Student: What is the target, and what is its site like?

Tutor: It is TusA, a sulfur carrier protein from Gilliamella. The site is a mostly helical surface with a short stretch of loop, mixing hydrophobic and charged side chains.

Student: Here is the target sequence: MKADKELNTTGLRCPEPIMMVRKTMRELAVGQVLLVIADDLATTRDIPSFCRHMDHELLSSQIECPPFYYWIKKMH

The binder is a nanobody, which starts as: QVQLVESGGGLVQPGGRLRLSCAASGFTGIPLMMQWYRQSPGTERELVAAIFIEVGSTDYGDSVKGRFTISRDNAKTTVYLEMNSLKPEDTATYYCSAMHRGDDYWGRGTQVTVSS

Predicted starting complex, target first:
């Protein structure tokens, strides 16, 4: 899946991946897509919830085995 | 059972201040993040402030930066919103929200009205 920016959070643990995702999403323009790469299992719950609360769209995720991949579209 | 209860809303003059509180109860563990949202009639819900409860890192909507401060108590069960230099455009229902273990929780809201 295509992305405009990539953020690698492997090696980091809660809450660091989500904090980095939030900071990076603020830098994007509306309609841009962020690819998040993570290996913290907590991200499988936290990223979908973050997207709902921040009104971003989780386009896709690949979480069958680490590393995990999340494509997040900025909607505002 | 999980509850978020907002308090501290009211009527205030422009330039005034208010402090909102959100008491969280019934959670197993500490929420990852808690937020304040607001909504005026005819508008979409707007993020006001957010705090990562364990580490205390904060963020703010652009319209309130420098005027509002989000914080939490030492027990990490209550989140506050200090609102200074209030303007008529801050008039809204303010909602507390929490992210915990992949679930989303919302309070019933508290009304803030800024008017002469």
């Amino acid at each position: 899946m295509k992305a405009d920016k990539e953020l690698n959070t492997t090696g980091l643990r809660c809450p660091e991946p989500i904090m980095m995702v939030r900071k990076t999403m603020r830098e994007l323009a509306v309609g841009q897509v962020l690819l998040v790469i993570a290996d913290d299992l907590a991200t499988t719950r936290d990223i979908p919830s973050f997207c709902r609360h921040m009104d971003h769209e989780l386009l896709s995720s690949q979480i069958e085995c680490p590393p995990f991949y999340y494509w997040i579209k900025k909607m505002h | 059972q999980v509850q978020l209860v907002e308090s501290g809303g009211g009527l205030v003059q422009p330039g005034g201040r208010l402090r909102l509180s959100c008491a969280a109860s019934g959670f197993t563990g500490i929420p990852l993040m808690m937020q304040w949202y607001r909504q005026s009639p005819g508008t979409e819900r707007e993020l006001v402030a957010a705090i990562f409860i364990e580490v205390g890192s904060t963020d703010y909507g652009d319209s309130v930066k420098g005027r509002f401060t989000i914080s939490r108590d030492n027990a990490k069960t209550t989140v506050y919103l200090e609102m200074n230099s209030l303007k008529p455009e801050d008039t809204a229902t303010y909602y507390c929200s929490a992210m915990h273990r992949g679930d989303d929780y919302w309070g019933r809201g508290t009304q803030v009205t800024v008017s002469s």

What do the outcomes rest on?

Tutor: The complexes are modeled and the binding outcomes predicted from them, so neither is measured.

Student: Does the binder variant Arg101→His + Asp104→Tyr bind worse than its parent, the best design so far?

Tutor: Yes, it is predicted to be worse. Both mutations lie in CDR3. Neither this variant nor the starting design settles into a reliable pose, so contacts cannot explain the difference.

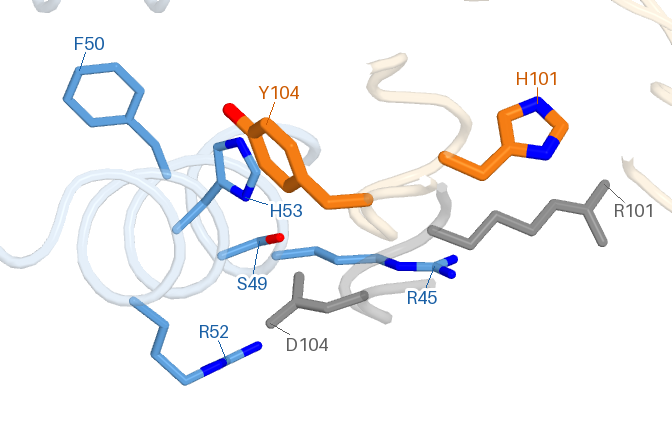
Arg101→His + Asp104→Tyr near target Arg45, Ser49, Phe50, Arg52 and His53, with old side chains gray, new ones orange and target residues blue. Here and below, any dashes link polar atoms that lie close in one sampled model; the text counts only contacts that most of the models share.

Student: How does Gly102→Thr + Asp104→Thr affect affinity?

Tutor: Predicted affinity decreases. CDR3 trades a flexible glycine and an acid for branched threonines, but again there is no dependable complex to interpret. The starting design remains the parent.

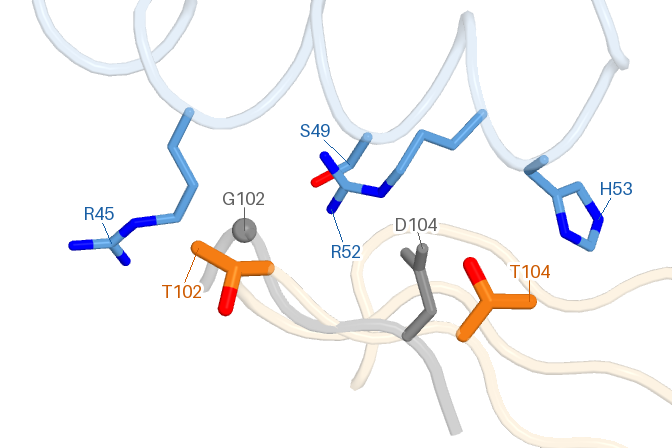
Gly102→Thr + Asp104→Thr near target Arg45, Ser49, Arg52 and His53.

Student: Would swapping the parent for Ile53→Pro + Arg101→Gln improve our hit?

Tutor: Yes, a predicted improvement, and it becomes the parent. The binder now has a defined pose, in which Pro53 in CDR2 makes no lasting target contact and Gln101 only grazes target Arg45. Proline may stiffen its loop, and removing a positive charge near Arg45 may ease repulsion, but neither mutation can be credited alone.

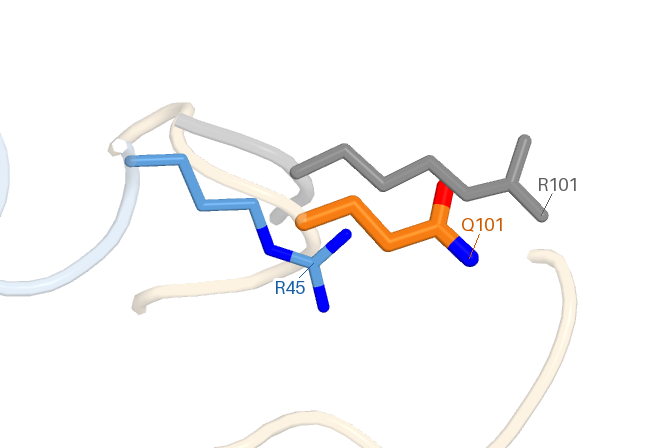
Arg101→Gln beside target Arg45.

Student: Is Asp59→Asn + Asp104→Tyr worse at binding than this new parent?

Tutor: Yes, far worse in the prediction. In the parent, Asp59 in CDR2 forms salt bridges with target Arg22 and Arg26, while Asp104 rests against target His53. The variant has no reliable placement. Neutral asparagine cannot keep that charge pairing, a plausible cost, though the bulky tyrosine may also contribute.

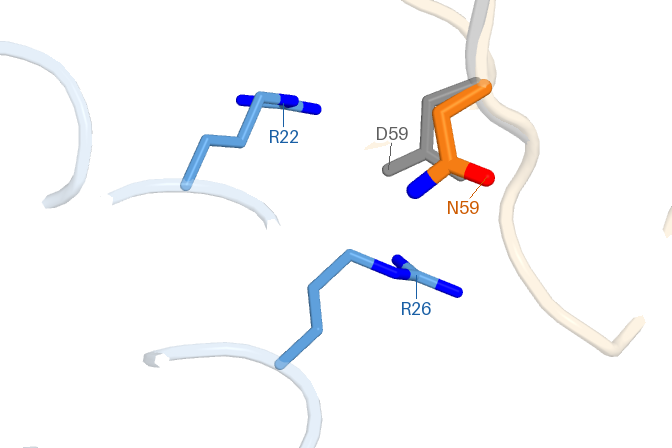
Asp59→Asn near target Arg22 and Arg26, with the variant laid onto the parent's pose.

Student: What does Met99→Trp + Gln101→Arg do to affinity?

Tutor: Computed affinity falls sharply, and the pose becomes uncertain. The parent's Met99, in CDR3, nestles against target Ser49, Phe50 and His53. A rigid indole may not fit where flexible methionine does, and the second mutation returns a positive charge to the neighborhood of target Arg45.

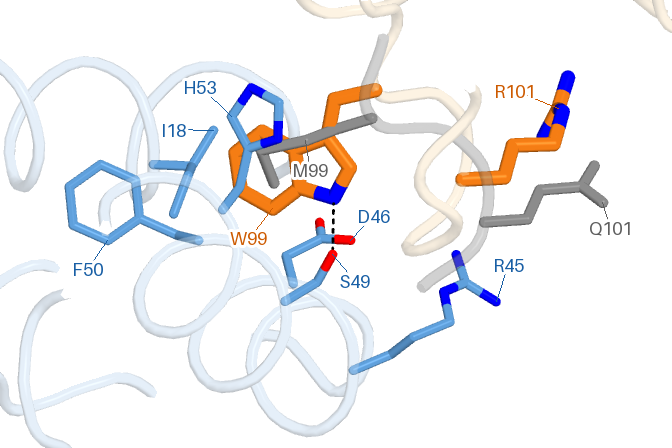
Met99→Trp + Gln101→Arg among target Ile18, Arg45, Asp46, Ser49, Phe50 and His53.

Student: Would Gln35→Trp + Ala98→Thr be a step up from the parent?

Tutor: No, a predicted setback. The parent's Gln35, in CDR1, hydrogen-bonds to target Arg22 and His53, and Ala98 in CDR3 just brushes that histidine. The variant cannot be placed with certainty. Tryptophan probably cannot reproduce glutamine's polar links, though the effect of threonine is not separated out.

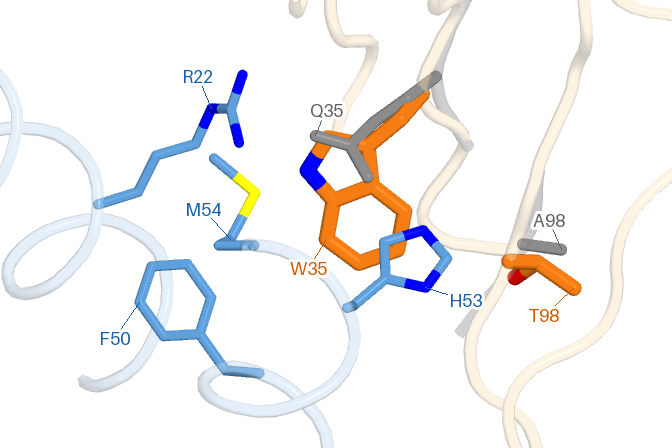
Gln35→Trp + Ala98→Thr laid onto the parent's pose, near target Arg22, Phe50, His53 and Met54.

Student: Does Ser97→Ala + Ala98→Glu bind worse than the parent?

Tutor: Yes, it is modeled as worse, with no settled pose. Alanine removes the CDR3 hydroxyl at a position that hydrogen-bonds to target His53, and glutamate adds bulk and charge next door. Either could be responsible.

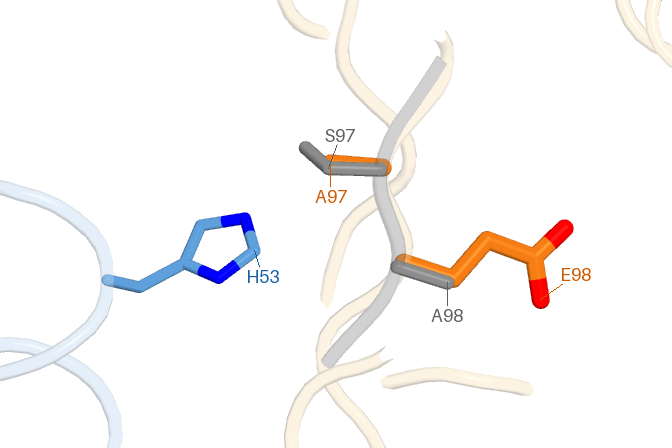
Ser97→Ala + Ala98→Glu laid onto the parent's pose, beside target His53.

Student: What is the effect of Gly102→Arg on affinity?

Tutor: Affinity is expected to decrease. The parent's Gly102 makes a backbone hydrogen bond with target Arg52, whereas the variant has no trustworthy pose. Glycine may permit the loop shape behind that bond, and arginine also brings positive charge toward a surface that already carries arginines.

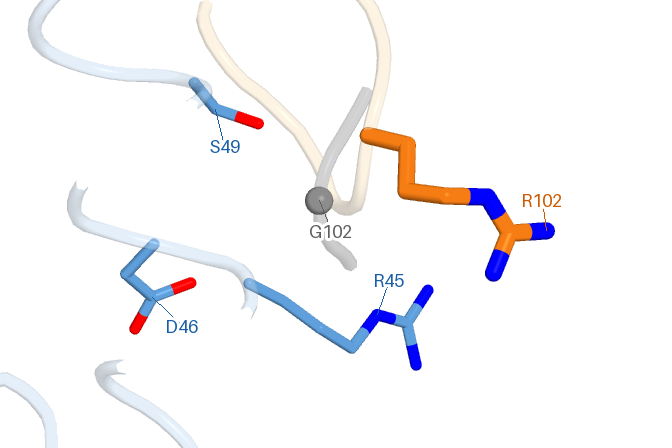
Gly102→Arg near target Arg45, Asp46 and Ser49.

Student: Would moving to Val55→Thr + Gln101→Gly improve our hit?

Tutor: No, the prediction is a setback, with no clear binding mode. The parent's Val55, in CDR2, lies against target Pro15 and Met19. Threonine has a similar shape, but its hydroxyl may suit that nonpolar patch less well. Glycine in place of Gln101, which only skims target Arg45, could also loosen CDR3.

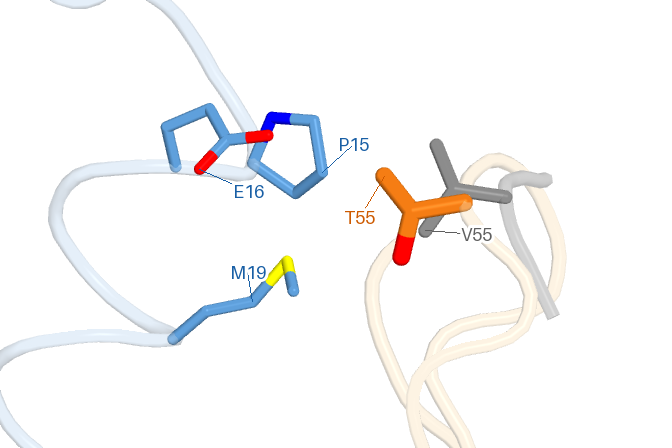
Val55→Thr laid onto the parent's pose, near target Pro15, Glu16 and Met19.

Student: Is Asp59→Tyr + Asp103→Glu a weaker binder than the parent?

Tutor: Yes, it is predicted to be much weaker, and its placement is unresolved. The parent's Asp103, in CDR3, hardly reaches target Ser49, and glutamate keeps its charge. Losing the Asp59 salt bridges to target Arg22 and Arg26 seems the likelier cause, although neither replacement of Asp59 comes alone.

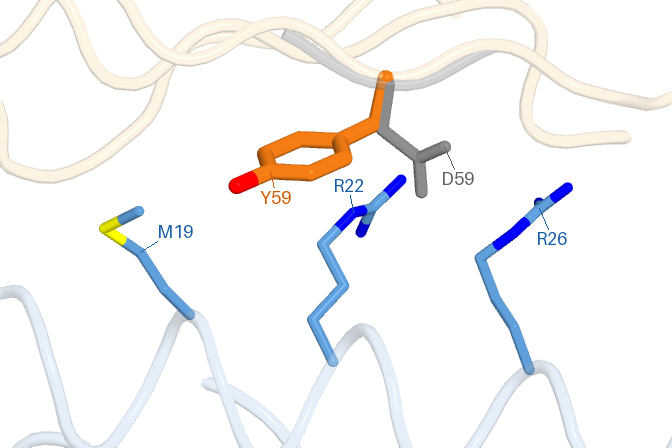
Asp59→Tyr laid onto the parent's pose, near target Met19, Arg22 and Arg26.

Student: How does affinity respond to Asp104→Ser?

Tutor: Predicted affinity increases greatly, and this variant becomes the parent. Aspartate simply leans on target His53, while serine keeps that contact and adds a hydrogen bond. A small, neutral hydroxyl appears to suit the histidine better. Elsewhere, binder Asp59 loses its close packing with target Arg26 but keeps the salt bridge.

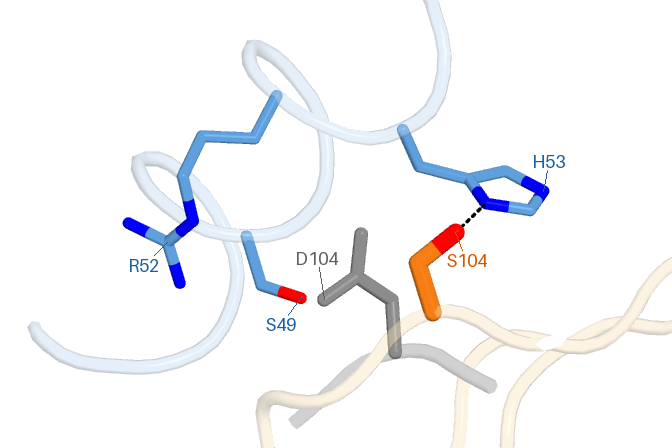
Asp104→Ser near target Ser49, Arg52 and His53.

Student: Would replacing this parent with Gln35→Asp be an improvement?

Tutor: No, a large predicted setback. Aspartate keeps the hydrogen bond to target His53 but loses the one to Arg22. Although its charge complements arginine, it is probably too short to reach both. Binder Asp62 gains a salt bridge to target Arg26 and Asp59 regains its packing there, without making up the loss.

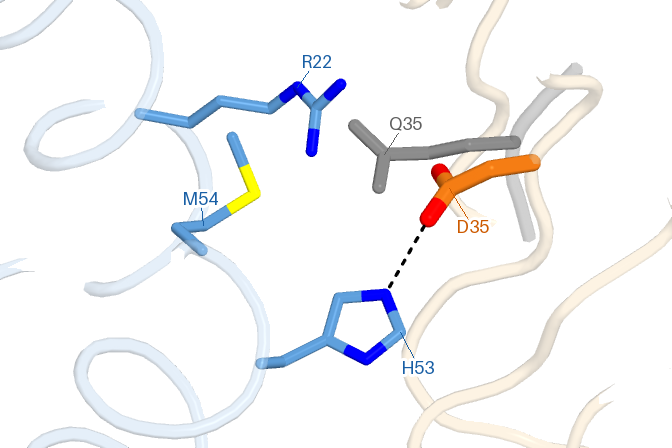
Gln35→Asp near target Arg22, His53 and Met54.

Student: Is Ser57→Asp + Gln101→Arg worse at binding than the parent?

Tutor: Yes, far worse as modeled. In CDR2, Asp57 keeps serine's contact with target Met19 and adds a salt bridge to Lys23, while binder Arg101, like glutamine, scarcely meets target Arg45. Binder Leu47 and Ala50 now touch target Arg22, and Asp59 shifts its packing from Arg22 to Arg26. These contacts do not explain the drop.

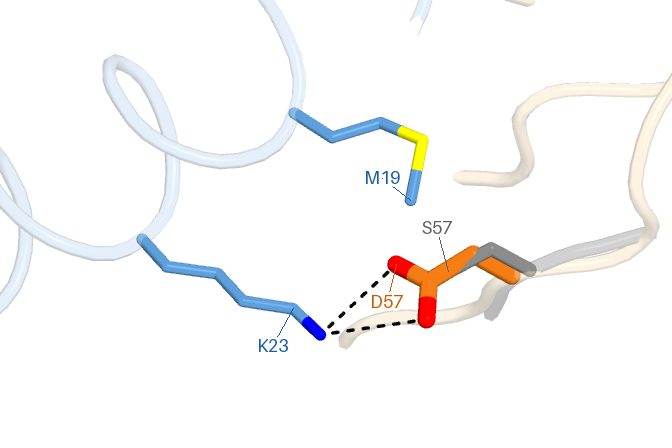
Ser57→Asp beside target Met19 and Lys23.

Student: What happens to affinity with Ser57→Asp + Gln101→Gly?

Tutor: Computed affinity drops steeply. Asp57 again meets target Met19 and Lys23, and Gly101 stays at the fringe of target Arg45. Binder Asp62 gains a salt bridge to target Arg26, while Leu32 loses contact with target Ile18. Both Asp57 variants also give up Gln101, so either change could be at fault. An added salt bridge is evidently no guarantee.

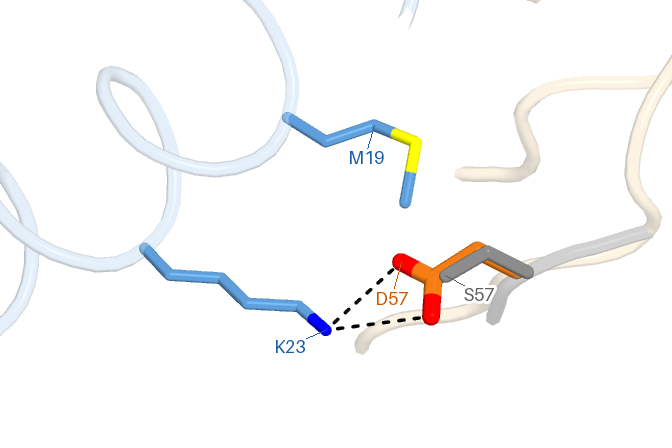
Ser57→Asp in this variant, with target Met19 and Lys23.

Student: Would Ser97→Ala on its own improve our hit?

Tutor: No, a major setback in the prediction. The hydrogen bond to target His53 dwindles to a glancing contact. Binder Gln35 now presses on His53 and loses its bond to target Arg22, and Ser104 no longer packs against the histidine. This suggests that the serine helps organize its neighbors.

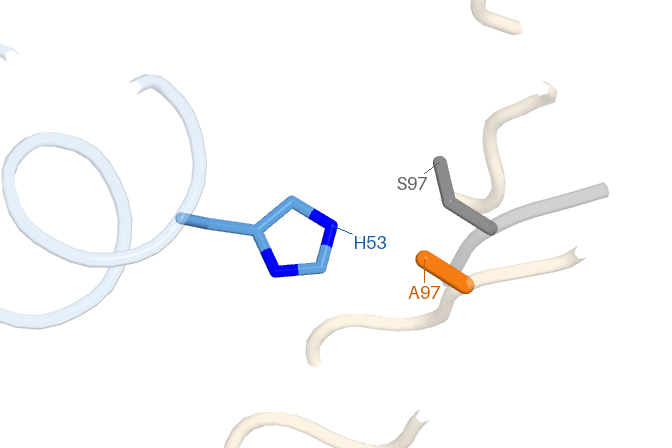
Ser97→Ala beside target His53.

Student: Does Phe52→Asn + Met99→Leu bind less well than the parent?

Tutor: Yes, predicted binding is far poorer, and no convincing pose emerges. The parent's Phe52, in CDR2, covers target Ile18, Met19 and Arg22, a surface that small, polar asparagine is unlikely to fill. Branched leucine may also fit target Ser49, Phe50 and His53 less well than methionine, so the blame cannot be divided.

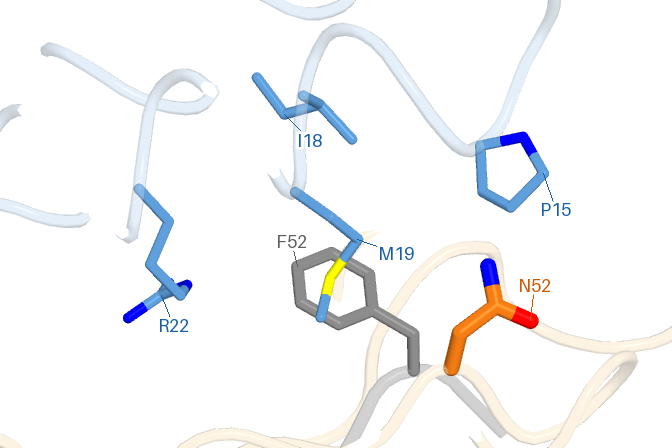
Phe52→Asn near target Pro15, Ile18, Met19 and Arg22.

Student: How does Gln35→Glu + Ser57→Glu change affinity?

Tutor: Predicted affinity increases, making this the parent. Glu35 keeps the hydrogen bond to target His53 and turns the link to Arg22 into a salt bridge. It offers aspartate's charge with glutamine's reach, which may explain why the two acids fare differently. Glu57 still lies on target Met19 and could share the credit. The gain comes despite binder Asp59 losing its packing on Arg22 and Ser97 its hydrogen bond to His53, so that bond is not indispensable.

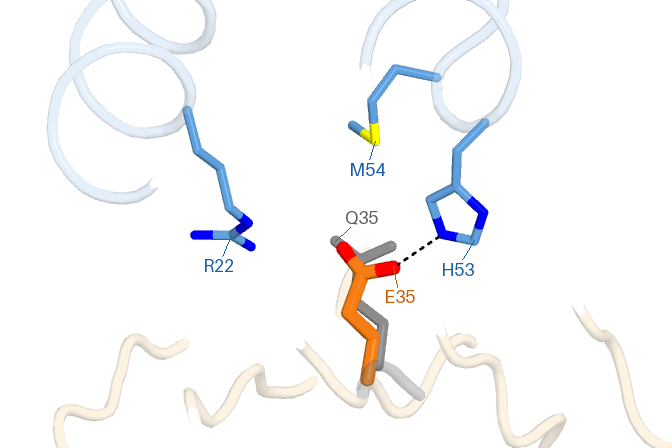
Gln35→Glu near target Arg22, His53 and Met54.

Student: Would trading this parent for Leu32→Ile + Ser104→Glu improve our hit?

Tutor: No, a large computed setback. In CDR1, Ile32 keeps leucine's contacts with target Pro15 and Ile18 but exchanges Asp46 for Cys14. Glu104 still touches and hydrogen-bonds to target His53, even adding a bond to its backbone, but binder Met99 loses contact with that histidine. The longer acid may disturb CDR3, though isoleucine's different branching could matter too.

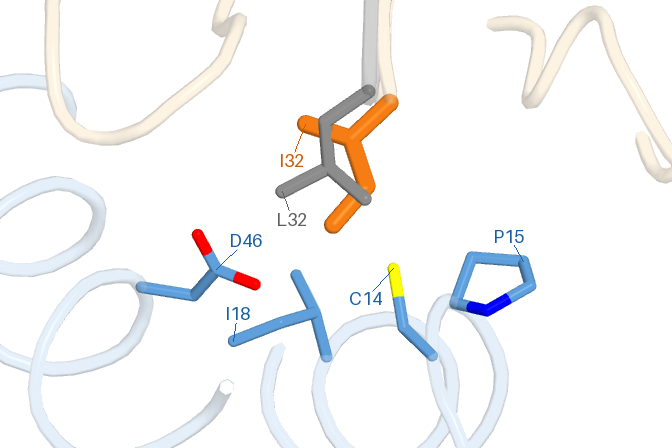
Leu32→Ile near target Cys14, Pro15, Ile18 and Asp46.

Student: Which design is best overall?

Tutor: The one carrying Gln35→Glu + Ile53→Pro + Ser57→Glu + Arg101→Gln + Asp104→Ser. It is predicted to bind far better than the start, with a well-defined modeled interface. Its sequence is: QVQLVESGGGLVQPGGRLRLSCAASGFTGIPLMMEWYRQSPGTERELVAAIFPEVGETDYGDSVKGRFTISRDNAKTTVYLEMNSLKPEDTATYYCSAMHQGDSYWGRGTQVTVSS

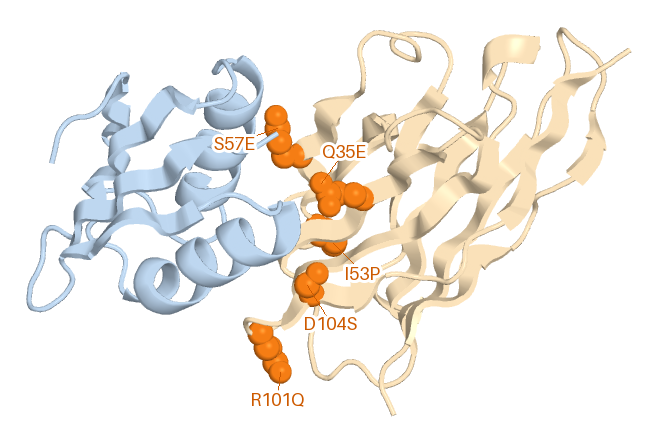
The whole final complex, with the target pale blue, the binder pale orange and side chains that differ from the start as orange spheres.

Student: What does this target want from a binder?

Tutor: The predictions favor acids that reach target Arg22 and Arg26. Binder Asp59 pairs with both, and Glu35 spans Arg22 and His53.

They also favor hydrophobic cover for target Pro15, Ile18 and Met19, supplied by binder Leu32, Phe52 and Val55, with Glu57 alongside. Framework Leu47 rests on target Arg26.

Around target His53, they favor flexible Met99, small hydroxyls at Ser97 and Ser104, and framework Trp106. Binder Gly102 makes backbone hydrogen bonds with target Ser49 and Arg52. Binder Pro53 and Gln101 are worth keeping as a pair, despite making little contact.

The clearest things to avoid, from single mutations, are a short aspartate at binder position 35, alanine at 97, arginine at 102 and aspartate in place of serine at 104. Paired mutations argue more tentatively against removing the charge at 59, placing aspartate at 57, making 52 or 55 polar, or putting large aromatics at 35, 99 or 104.